A helical surface that mixes exposed aromatic and aliphatic side chains with charged, mostly acidic ones poses an awkward problem: a binder has to cover the greasy parts without stranding the charges away from water. Here that surface belonged to a HEPN domain-containing protein from Thermococci, and the binder was a nanobody. All structures and binding outcomes below were predictions, and none was checked by experiment.

Target sequence, possibly a single domain: MVNLDELKVNAQEYLEDADYLYNKGHYNSALNLYFKALVAICDYIILRDTGKLPRNHTERFRILEEKYPDIYDIVDFHFNNYRKAYLMRATKEWVEVLKNDVHNLYSQL

Starting nanobody: QVQLVETGGGLVQAGGSLRLSCAASGNIFSIILMGWFRQAPGKQRELVAAITRKGVITYADSVKGRFTISRDNTKGSVYLQMNSLKPEDTAVYYCAALVDTPRGDLEFYWGRGTQVTVSS

Here is the predicted structure of the unmutated complex.
Amino acid sequence: MVNLDELKVNAQEYLEDADYLYNKGHYNSALNLYFKALVAICDYIILRDTGKLPRNHTERFRILEEKYPDIYDIVDFHFNNYRKAYLMRATKEWVEVLKNDVHNLYSQL
Amino acid sequence: QVQLVETGGGLVQAGGSLRLSCAASGNIFSIILMGWFRQAPGKQRELVAAITRKGVITYADSVKGRFTISRDNTKGSVYLQMNSLKPEDTAVYYCAALVDTPRGDLEFYWGRGTQVTVSS
């Protein structure tokens, strides 16, 4: 079973690797890892506060919308745009917005 | 399809304040995020602040607590209040808009930029 320490380590590792890829100009790869970090951060917060992990993205988004509306708005914006980036190359500037949002959320853990 | 015009740049002493404004025109209803990026000589363009249509705000670490972004949804305008300015804030400041096109592509549109110079 994944615990709080493991979620935080996963988020940290995803962030470090995403920053490295971002600095190399590998924006699609960085985007994917920033999003994995974001998911780990959300699951950390949900597990910490409720004792349970979301089983899937649908349950995660429902809990975020209900209990963490500011976090939900961040995740919703980037998740919709993430799906579009899968079909096309992400821009540096958009990934930079995501980078700053994920680091800001991580710093609050 | 979207045009952006910045105003409010200029010369100011360290510790001073400036307010930047950006007016969007054209297909403004397709804009999902507006914000400010800046570029100092010899450096890459970097994020300063951004705000989504729903009001989600992002700041670069270097400006948190000193700069405030706001948006007038009725006018397609975005504003950057810059307080406690430092010489390191000297740059050309660009208004940016992220547009969700009808084809489903995401595109950034850019203004011409406005110079901000902070003297010691």
């Amino acid at each position: 079973m994944v615990n709080l320490d493991e979620l935080k380590v996963n988020a940290q590792e995803y962030l470090e690797d995403a920053d490295y890829l971002y600095n190399k100009g590998h924006y699609n790869s960085a985007l994917n890892l920033y999003f994995k970090a974001l998911v780990a951060i959300c699951d950390y917060i949900i597990l910490r506060d409720t004792g349970k992990l979301p089983r899937n993205h649908t349950e995660r988004f429902r809990i975020l919308e209900e209990k963490y509306p500011d976090i939900y708005d961040i995740v919703d914006f980037h998740f919709n745009n993430y799906r579009k980036a899968y079909l096309m190359r992400a821009t540096k500037e958009w990934v930079e917005v995501l980078k700053n949002d994920v680091h800001n959320l991580y710093s609050q853990l | 399809q979207v045009q952006l015009v910045e105003t409010g740049g200029g010369l100011v002493q360290a510790g001073g304040s400036l307010r930047l404004s950006c007016a969007a025109s054209g297909n403004i209803f397709s804009i999902i995020l507006m914000g400010w990026f800046r570029q100092a000589p010899g450096k890459q363009r970097e994020l300063v602040a951004a705000i989504t249509r729903k009001g989600v705000i992002t700041y670069a670490d270097s400006v948190k607590g000193r700069f405030t972004i706001s948006r007038d949804n009725t006018k397609g305008s975005v504003y950057l209040q810059m307080n406690s300015l430092k010489p390191e804030d000297t740059a050309v400041y660009y208004c940016a808009a992220l547009v969700d096109t009808p084809r489903g592509d995401l595109e950034f549109y850019w203004g011409r930029g406005t110079q901000v110079t902070v003297s010691s």

Residues were numbered sequentially along each chain, not by an antibody scheme. Each round made substitutions in the template, the best nanobody so far, and was judged against it.

## Round 1

I32W/L33K/G104S brought a large predicted loss, and no reliable pose was found. In CDR1 of the template, I32 and L33 both lay against target F77, and L33 also reached target V97, while G104 in CDR3 only grazed target K84. Added bulk and charge at the hydrophobic patch could each have been responsible.

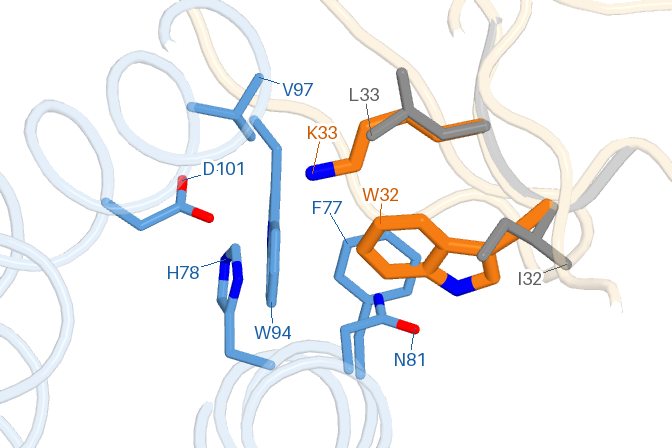
I32W/L33K overlaid on the template's pose near target F77, W94 and V97, with old side chains gray, new ones orange and target residues blue. The close-ups each come from a single predicted structure, whose polar contacts are dashed; a bond that most other predictions lack is treated as absent in the text.

## Round 2

With K54F/Y59E/L106P, predicted affinity decreased sharply and the binder could not be placed with confidence. Phenylalanine could not replace the salt bridge from CDR2 K54 to target D76, and proline shortened the CDR3 side chain that had covered target N81, K84 and W94. Binder Y59 had hardly met the target.

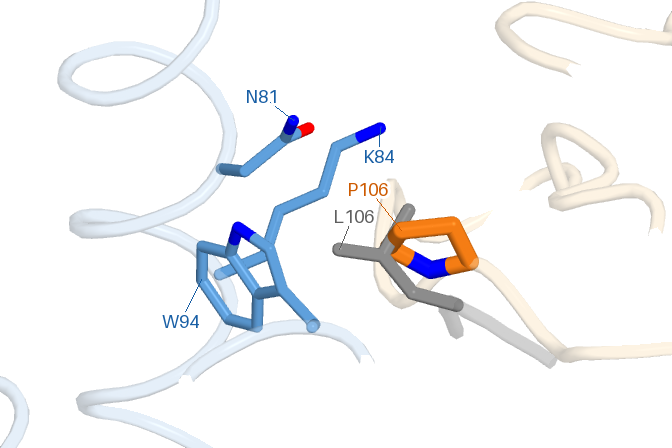
L106P overlaid on the template's pose beside target N81, K84 and W94.

## Round 3

L33Q/D100S/G104T was far less likely to bind, by the model, and had no dependable pose. It replaced the leucine on target F77 and V97 with a polar amide and removed the CDR3 carboxylate paired with target K84. Either change could have been costly, as could filling the glycine position.

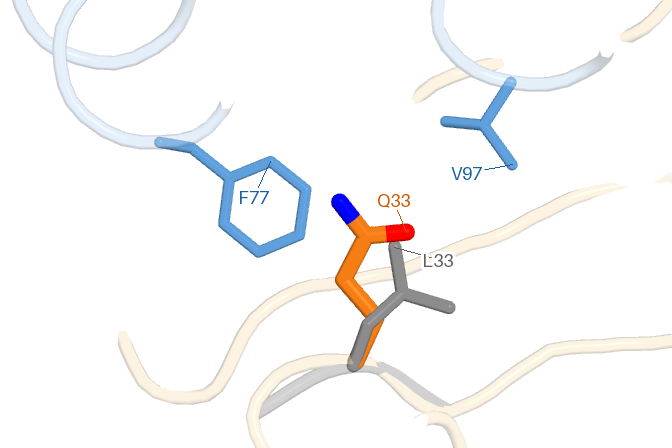
L33Q overlaid on the template's pose beside target F77 and V97.

## Round 4

I57L, in CDR2, gave a predicted gain and became the template. Both side chains only brushed target D101, so direct contact did not explain the result. Nearby, binder K54 gained a salt bridge to target D73 and binder T58 left target N100, suggesting a small adjustment of the loop.

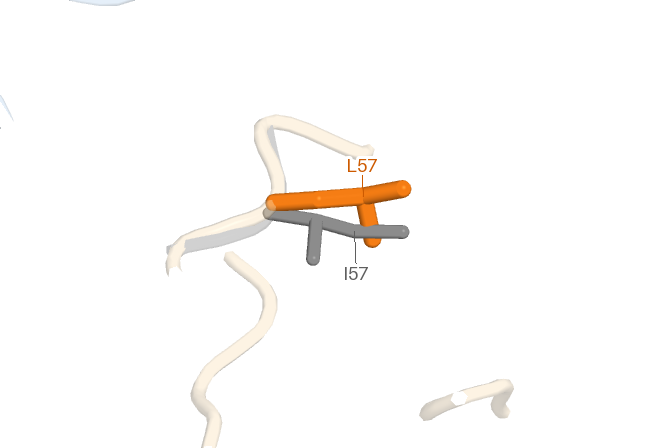
I57L, with no target residue close enough to be drawn.

## Round 5

L33K alone decreased predicted affinity steeply, leaving no credible pose. Leucine had offered a nonpolar surface to target F77 and V97, and lysine probably could not shed its water there, even with target D101 nearby. This substitution would have been enough for the loss in round 1.

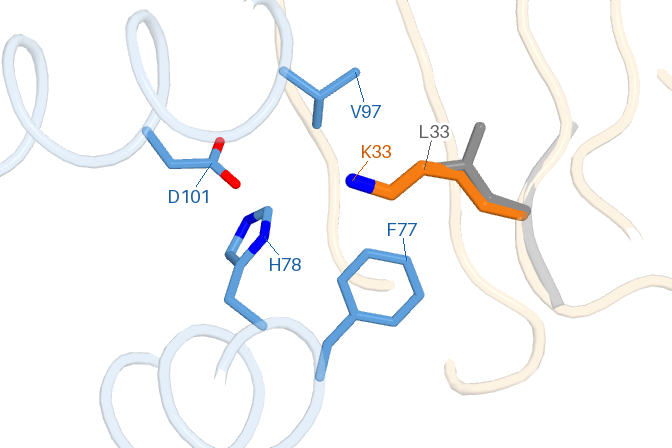
L33K overlaid on the template's pose near target F77, V97 and D101.

## Round 6

I32W/F108M produced a large predicted loss. The binder settled in a different pose: position 32 left target F77 for target H57, T58, F61, F79 and R83, while CDR3 position 108 traded target E93 and W94 for Y86. The tryptophan's many new contacts did not compensate for leaving the original site.

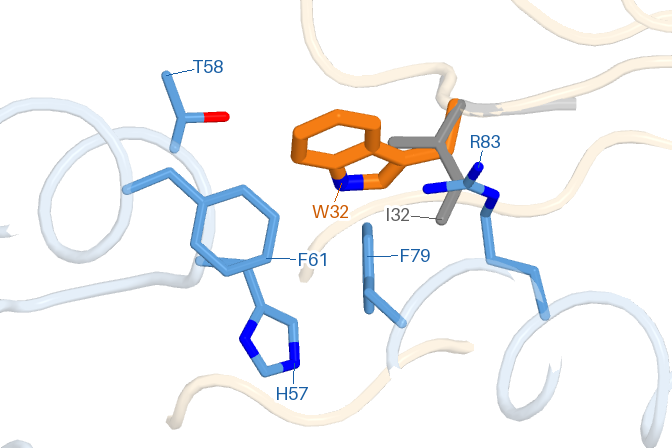
I32W among target H57, F61, F79 and R83, with the template laid onto the variant's pose.

## Round 7

G104L/F108Y made binding much less likely, by the model, and the pose became uncertain. Leucine may have restricted a CDR3 turn that relied on glycine near target K84. Tyrosine added a hydroxyl to the ring lying on target E93 and W94, and the two effects could not be separated.

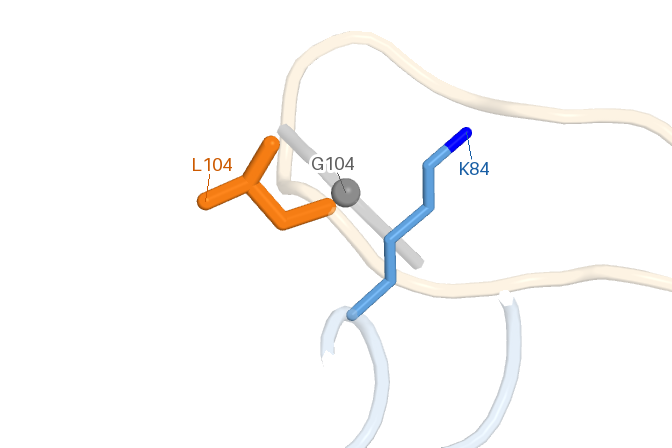
G104L overlaid on the template's pose beside target K84.

## Round 8

Predicted affinity decreased greatly with T52P/L106N, and no convincing complex formed. Binder T52 in CDR2 had rested on target F77, and binder L106 on target N81 and W94. Proline may have distorted CDR2, while asparagine was probably too polar to cover the tryptophan.

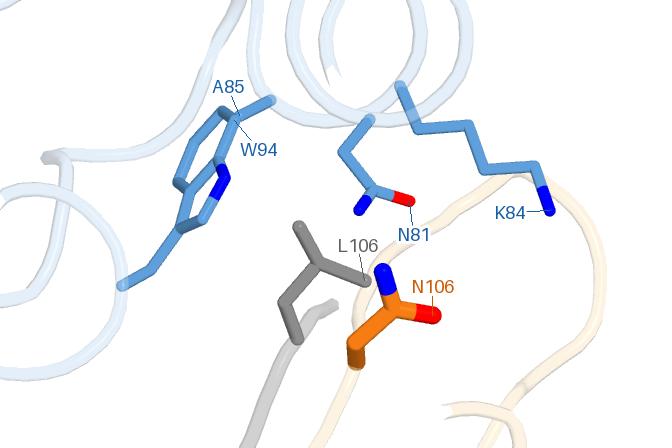
L106N overlaid on the template's pose near target N81, K84 and W94.

## Round 9

I32F/V56W/D100Y led to a large predicted loss. Binder F32 stayed on target F77, and W56 in CDR2 lay against target D70, I74 and L105 with a hydrogen bond to D101. However, binder Y100 gave up the salt bridge to target K84, binder L33 and T52 came off F77, and L33 also left V97. The larger rings may have displaced these close fits, despite new contacts from binder Q44 and L98.

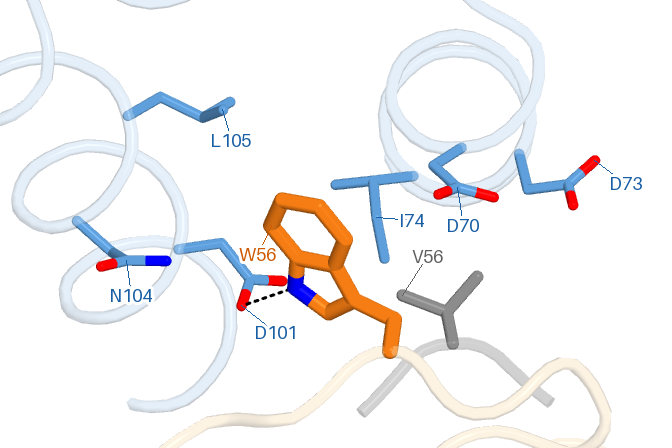
V56W among target D70, I74, D101 and L105.

## Round 10

D105G/L106I increased predicted affinity and was carried forward. In CDR3, glycine largely gave up the aspartate's contact with target M88, while isoleucine kept target N81 and W94 and added K84. A freer backbone may have helped seat the branched side chain, though neither substitution was tested alone. The gain came despite binder K54 losing its bridge to target D73.

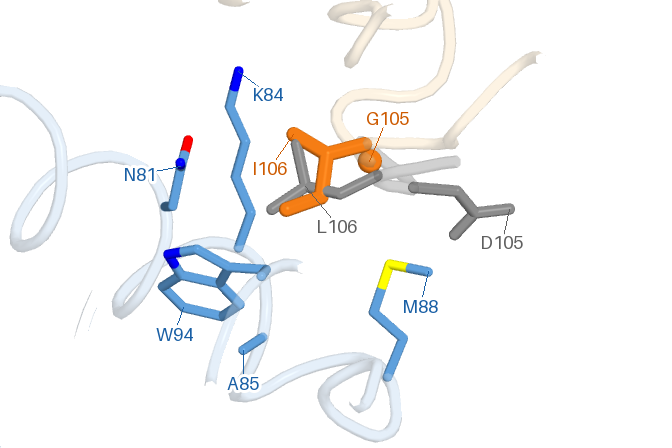
D105G/L106I near target N81, K84, M88 and W94.

## Round 11

I32N/G105D was much less likely to bind, by the model, with no trustworthy pose. Asparagine put a polar group where isoleucine had met target F77, and aspartate returned near target K84 and M88. Earlier templates had docked with that aspartate, which made I32N the likelier cause.

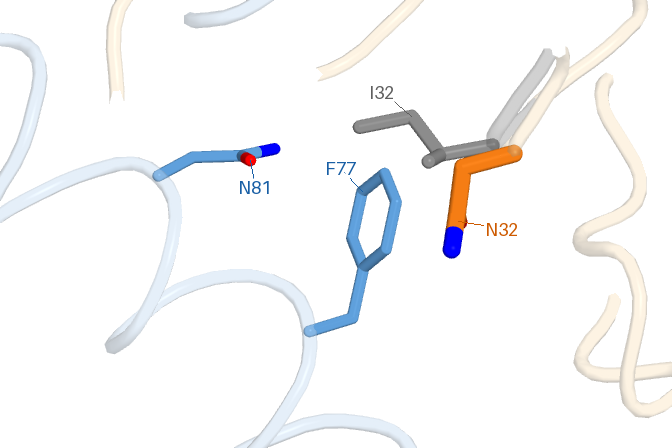
I32N overlaid on the template's pose beside target F77 and N81.

## Round 12

A large predicted loss followed T52V/I106L/F108I. The binder shifted to another pose, with V52 on target R83 instead of F77, L106 on target Y82 and Y86, and I108 just reaching target L87. Leucine had served at 106 before, so suspicion fell more on losing the threonine hydroxyl or the ring that had covered target W94.

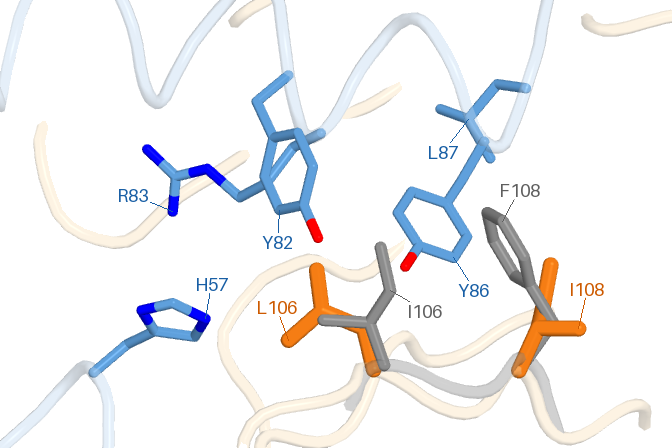
I106L/F108I near target Y82, Y86 and L87, with the template laid onto the variant's pose.

## Round 13

I32W/G104D decreased predicted affinity severely and yielded no reliable pose. Aspartate might have paired with nearby target K84, but any such benefit was not enough. Tryptophan may have crowded target F77, or CDR3 may have needed its glycine.

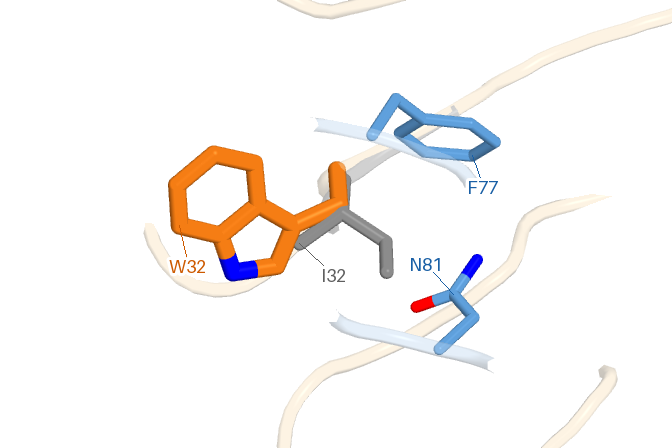
I32W overlaid on the template's pose beside target F77 and N81.

## Round 14

Y59V/L98P caused a large predicted loss. CDR2 position 59 remained marginal to target N100, and the CDR3 proline met target W94 where leucine had skimmed F77 and N81. Binder L33 and T58 both lost target V97, and binder K54 lost its bridge to target D76. Such scattered losses suggested that the substitutions had disturbed support for the loops.

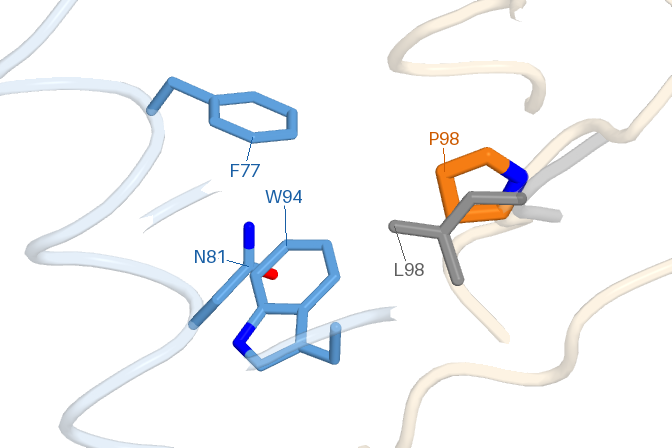
L98P near target F77, N81 and W94.

## Round 15

F29S/I32L/Y59F was more likely to bind, by the model, and became the template. CDR1 position 29 had no steady target contact before or after, L32 touched target F77 more lightly than isoleucine had, and position 59 still only grazed target N100. Elsewhere, framework Q44 reached target K92 and binder K54 regained target D73, while binder L33 left target V97. A slight reseating may have helped, but no single substitution could be credited.

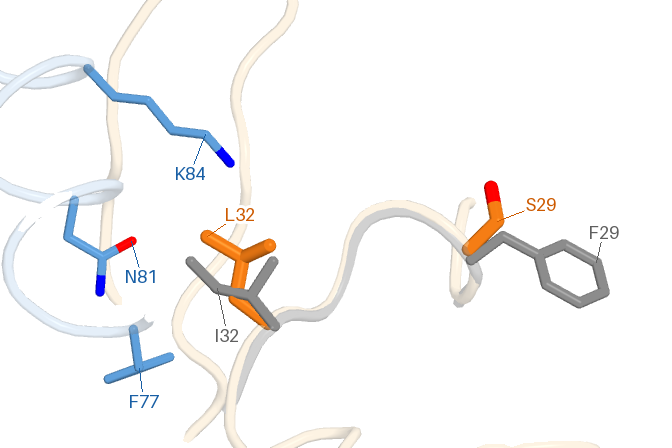
F29S/I32L, with target F77, N81 and K84.

## Round 16

With L32Y/G104L, predicted affinity decreased heavily and the model found no firm placement. Binder L32 had skimmed target F77, N81 and K84, and binder G104 had skimmed K84. Enlarging these lightly touching residues may have crowded the interface or strained the loops.

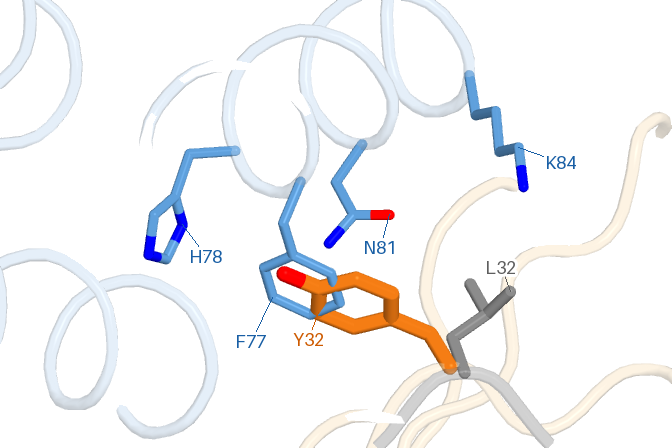
L32Y overlaid on the template's pose near target F77, N81 and K84.

## Round 17

L32F/T52I/V56N also registered a large predicted loss, without a dependable pose. It enlarged both binder residues beside target F77, removed the hydroxyl at 52, and made the side chain resting on target D73 polar. The individual costs remained unresolved.

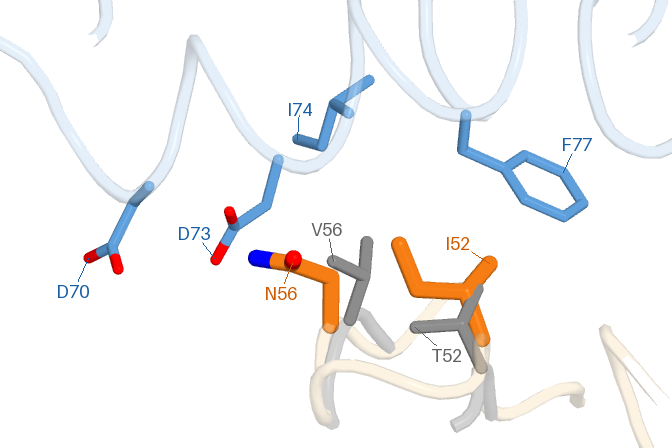
T52I/V56N near target D70, D73, I74 and F77.

## Round 18

T52R/L57D left predicted affinity essentially unchanged, and the template was kept. Binder R52 stayed on target F77 and formed salt bridges with target D73 and D101, a plausible fit for a long side chain with a charged tip. Binder F59 gained a backbone hydrogen bond to target N100. Against this, binder D57 had no steady contact, K54 lost its bridge to target D73, T58 lost target V97 and Q44 lost target K92. The gains and losses may have cancelled.

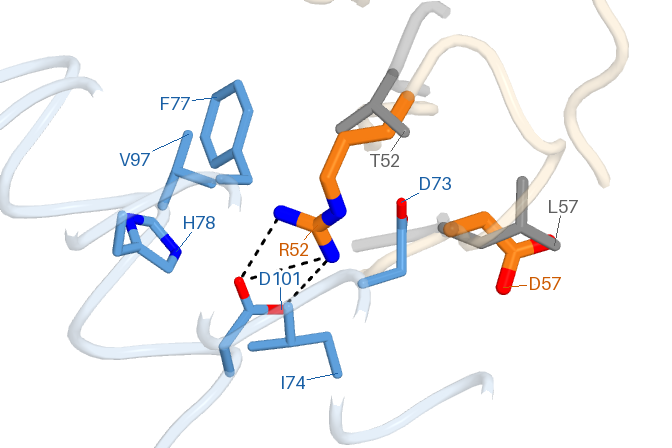
T52R/L57D near target D73, F77 and D101.

## Round 19

G105F/F108Y decreased predicted affinity. Binder F105 lay on target L87 and M88, Y108 kept target E93 and W94 while hydrogen bonding to the E93 backbone, and binder L33 regained target V97. Yet binder D100 no longer packed against target K84, nor I106 against A85. The new contacts may have come at the expense of CDR3's fit.

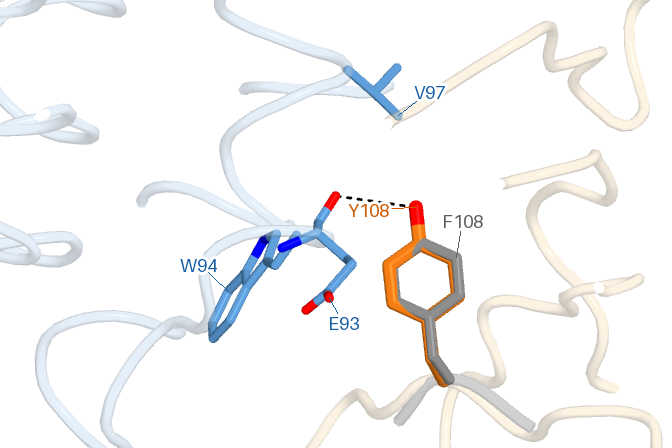
F108Y beside target E93, W94 and V97.

## What the predictions favored

The best design came from round 15 and carried F29S/I32L/I57L/Y59F/D105G/L106I. It was far more likely to bind than the starting nanobody, by the model, and its predicted interface was confident.

Final nanobody: QVQLVETGGGLVQAGGSLRLSCAASGNISSILLMGWFRQAPGKQRELVAAITRKGVLTFADSVKGRFTISRDNTKGSVYLQMNSLKPEDTAVYYCAALVDTPRGGIEFYWGRGTQVTVSS

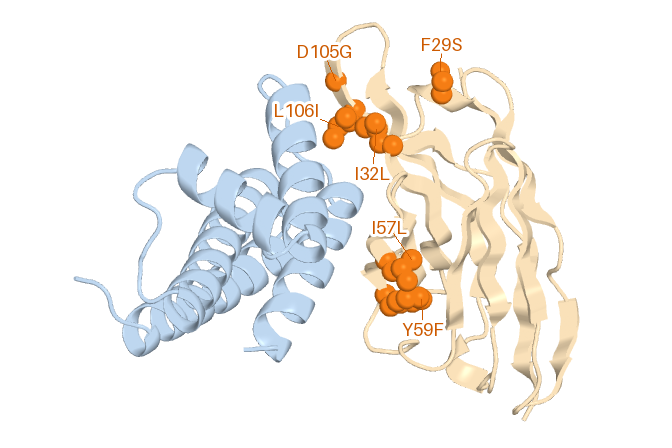
The final complex, with the target pale blue, the binder pale orange and side chains that differ from the start as orange spheres.

The predictions favored moderate nonpolar side chains over the target's aromatics: binder L33 on target F77, and binder I106 and F108 on target W94. The evidence was clearest at 33, where lysine alone caused a large predicted loss. Position 32 was aliphatic in every template, and position 52, also on F77, appeared to suit threonine or, together with L57D, arginine.

Around these, the favored designs matched charges: binder K54 with target D73 and D76, binder D100 with target K84, and framework R45 with target E93. Binder T58 hydrogen bonded to target D101. Framework F37, L47, K64 and W110 also met the target's helix from E93 to N104, but were never varied.

The predictions argued against charge or polarity at binder 33 and, less firmly because these came only in combinations, against aromatics or asparagine at 32, replacing G104 or F108, and proline at 52, 98 or 106. Modest substitutions that preserved the pose accounted for the predicted gains, whereas extra contacts from large rings did not deliver any.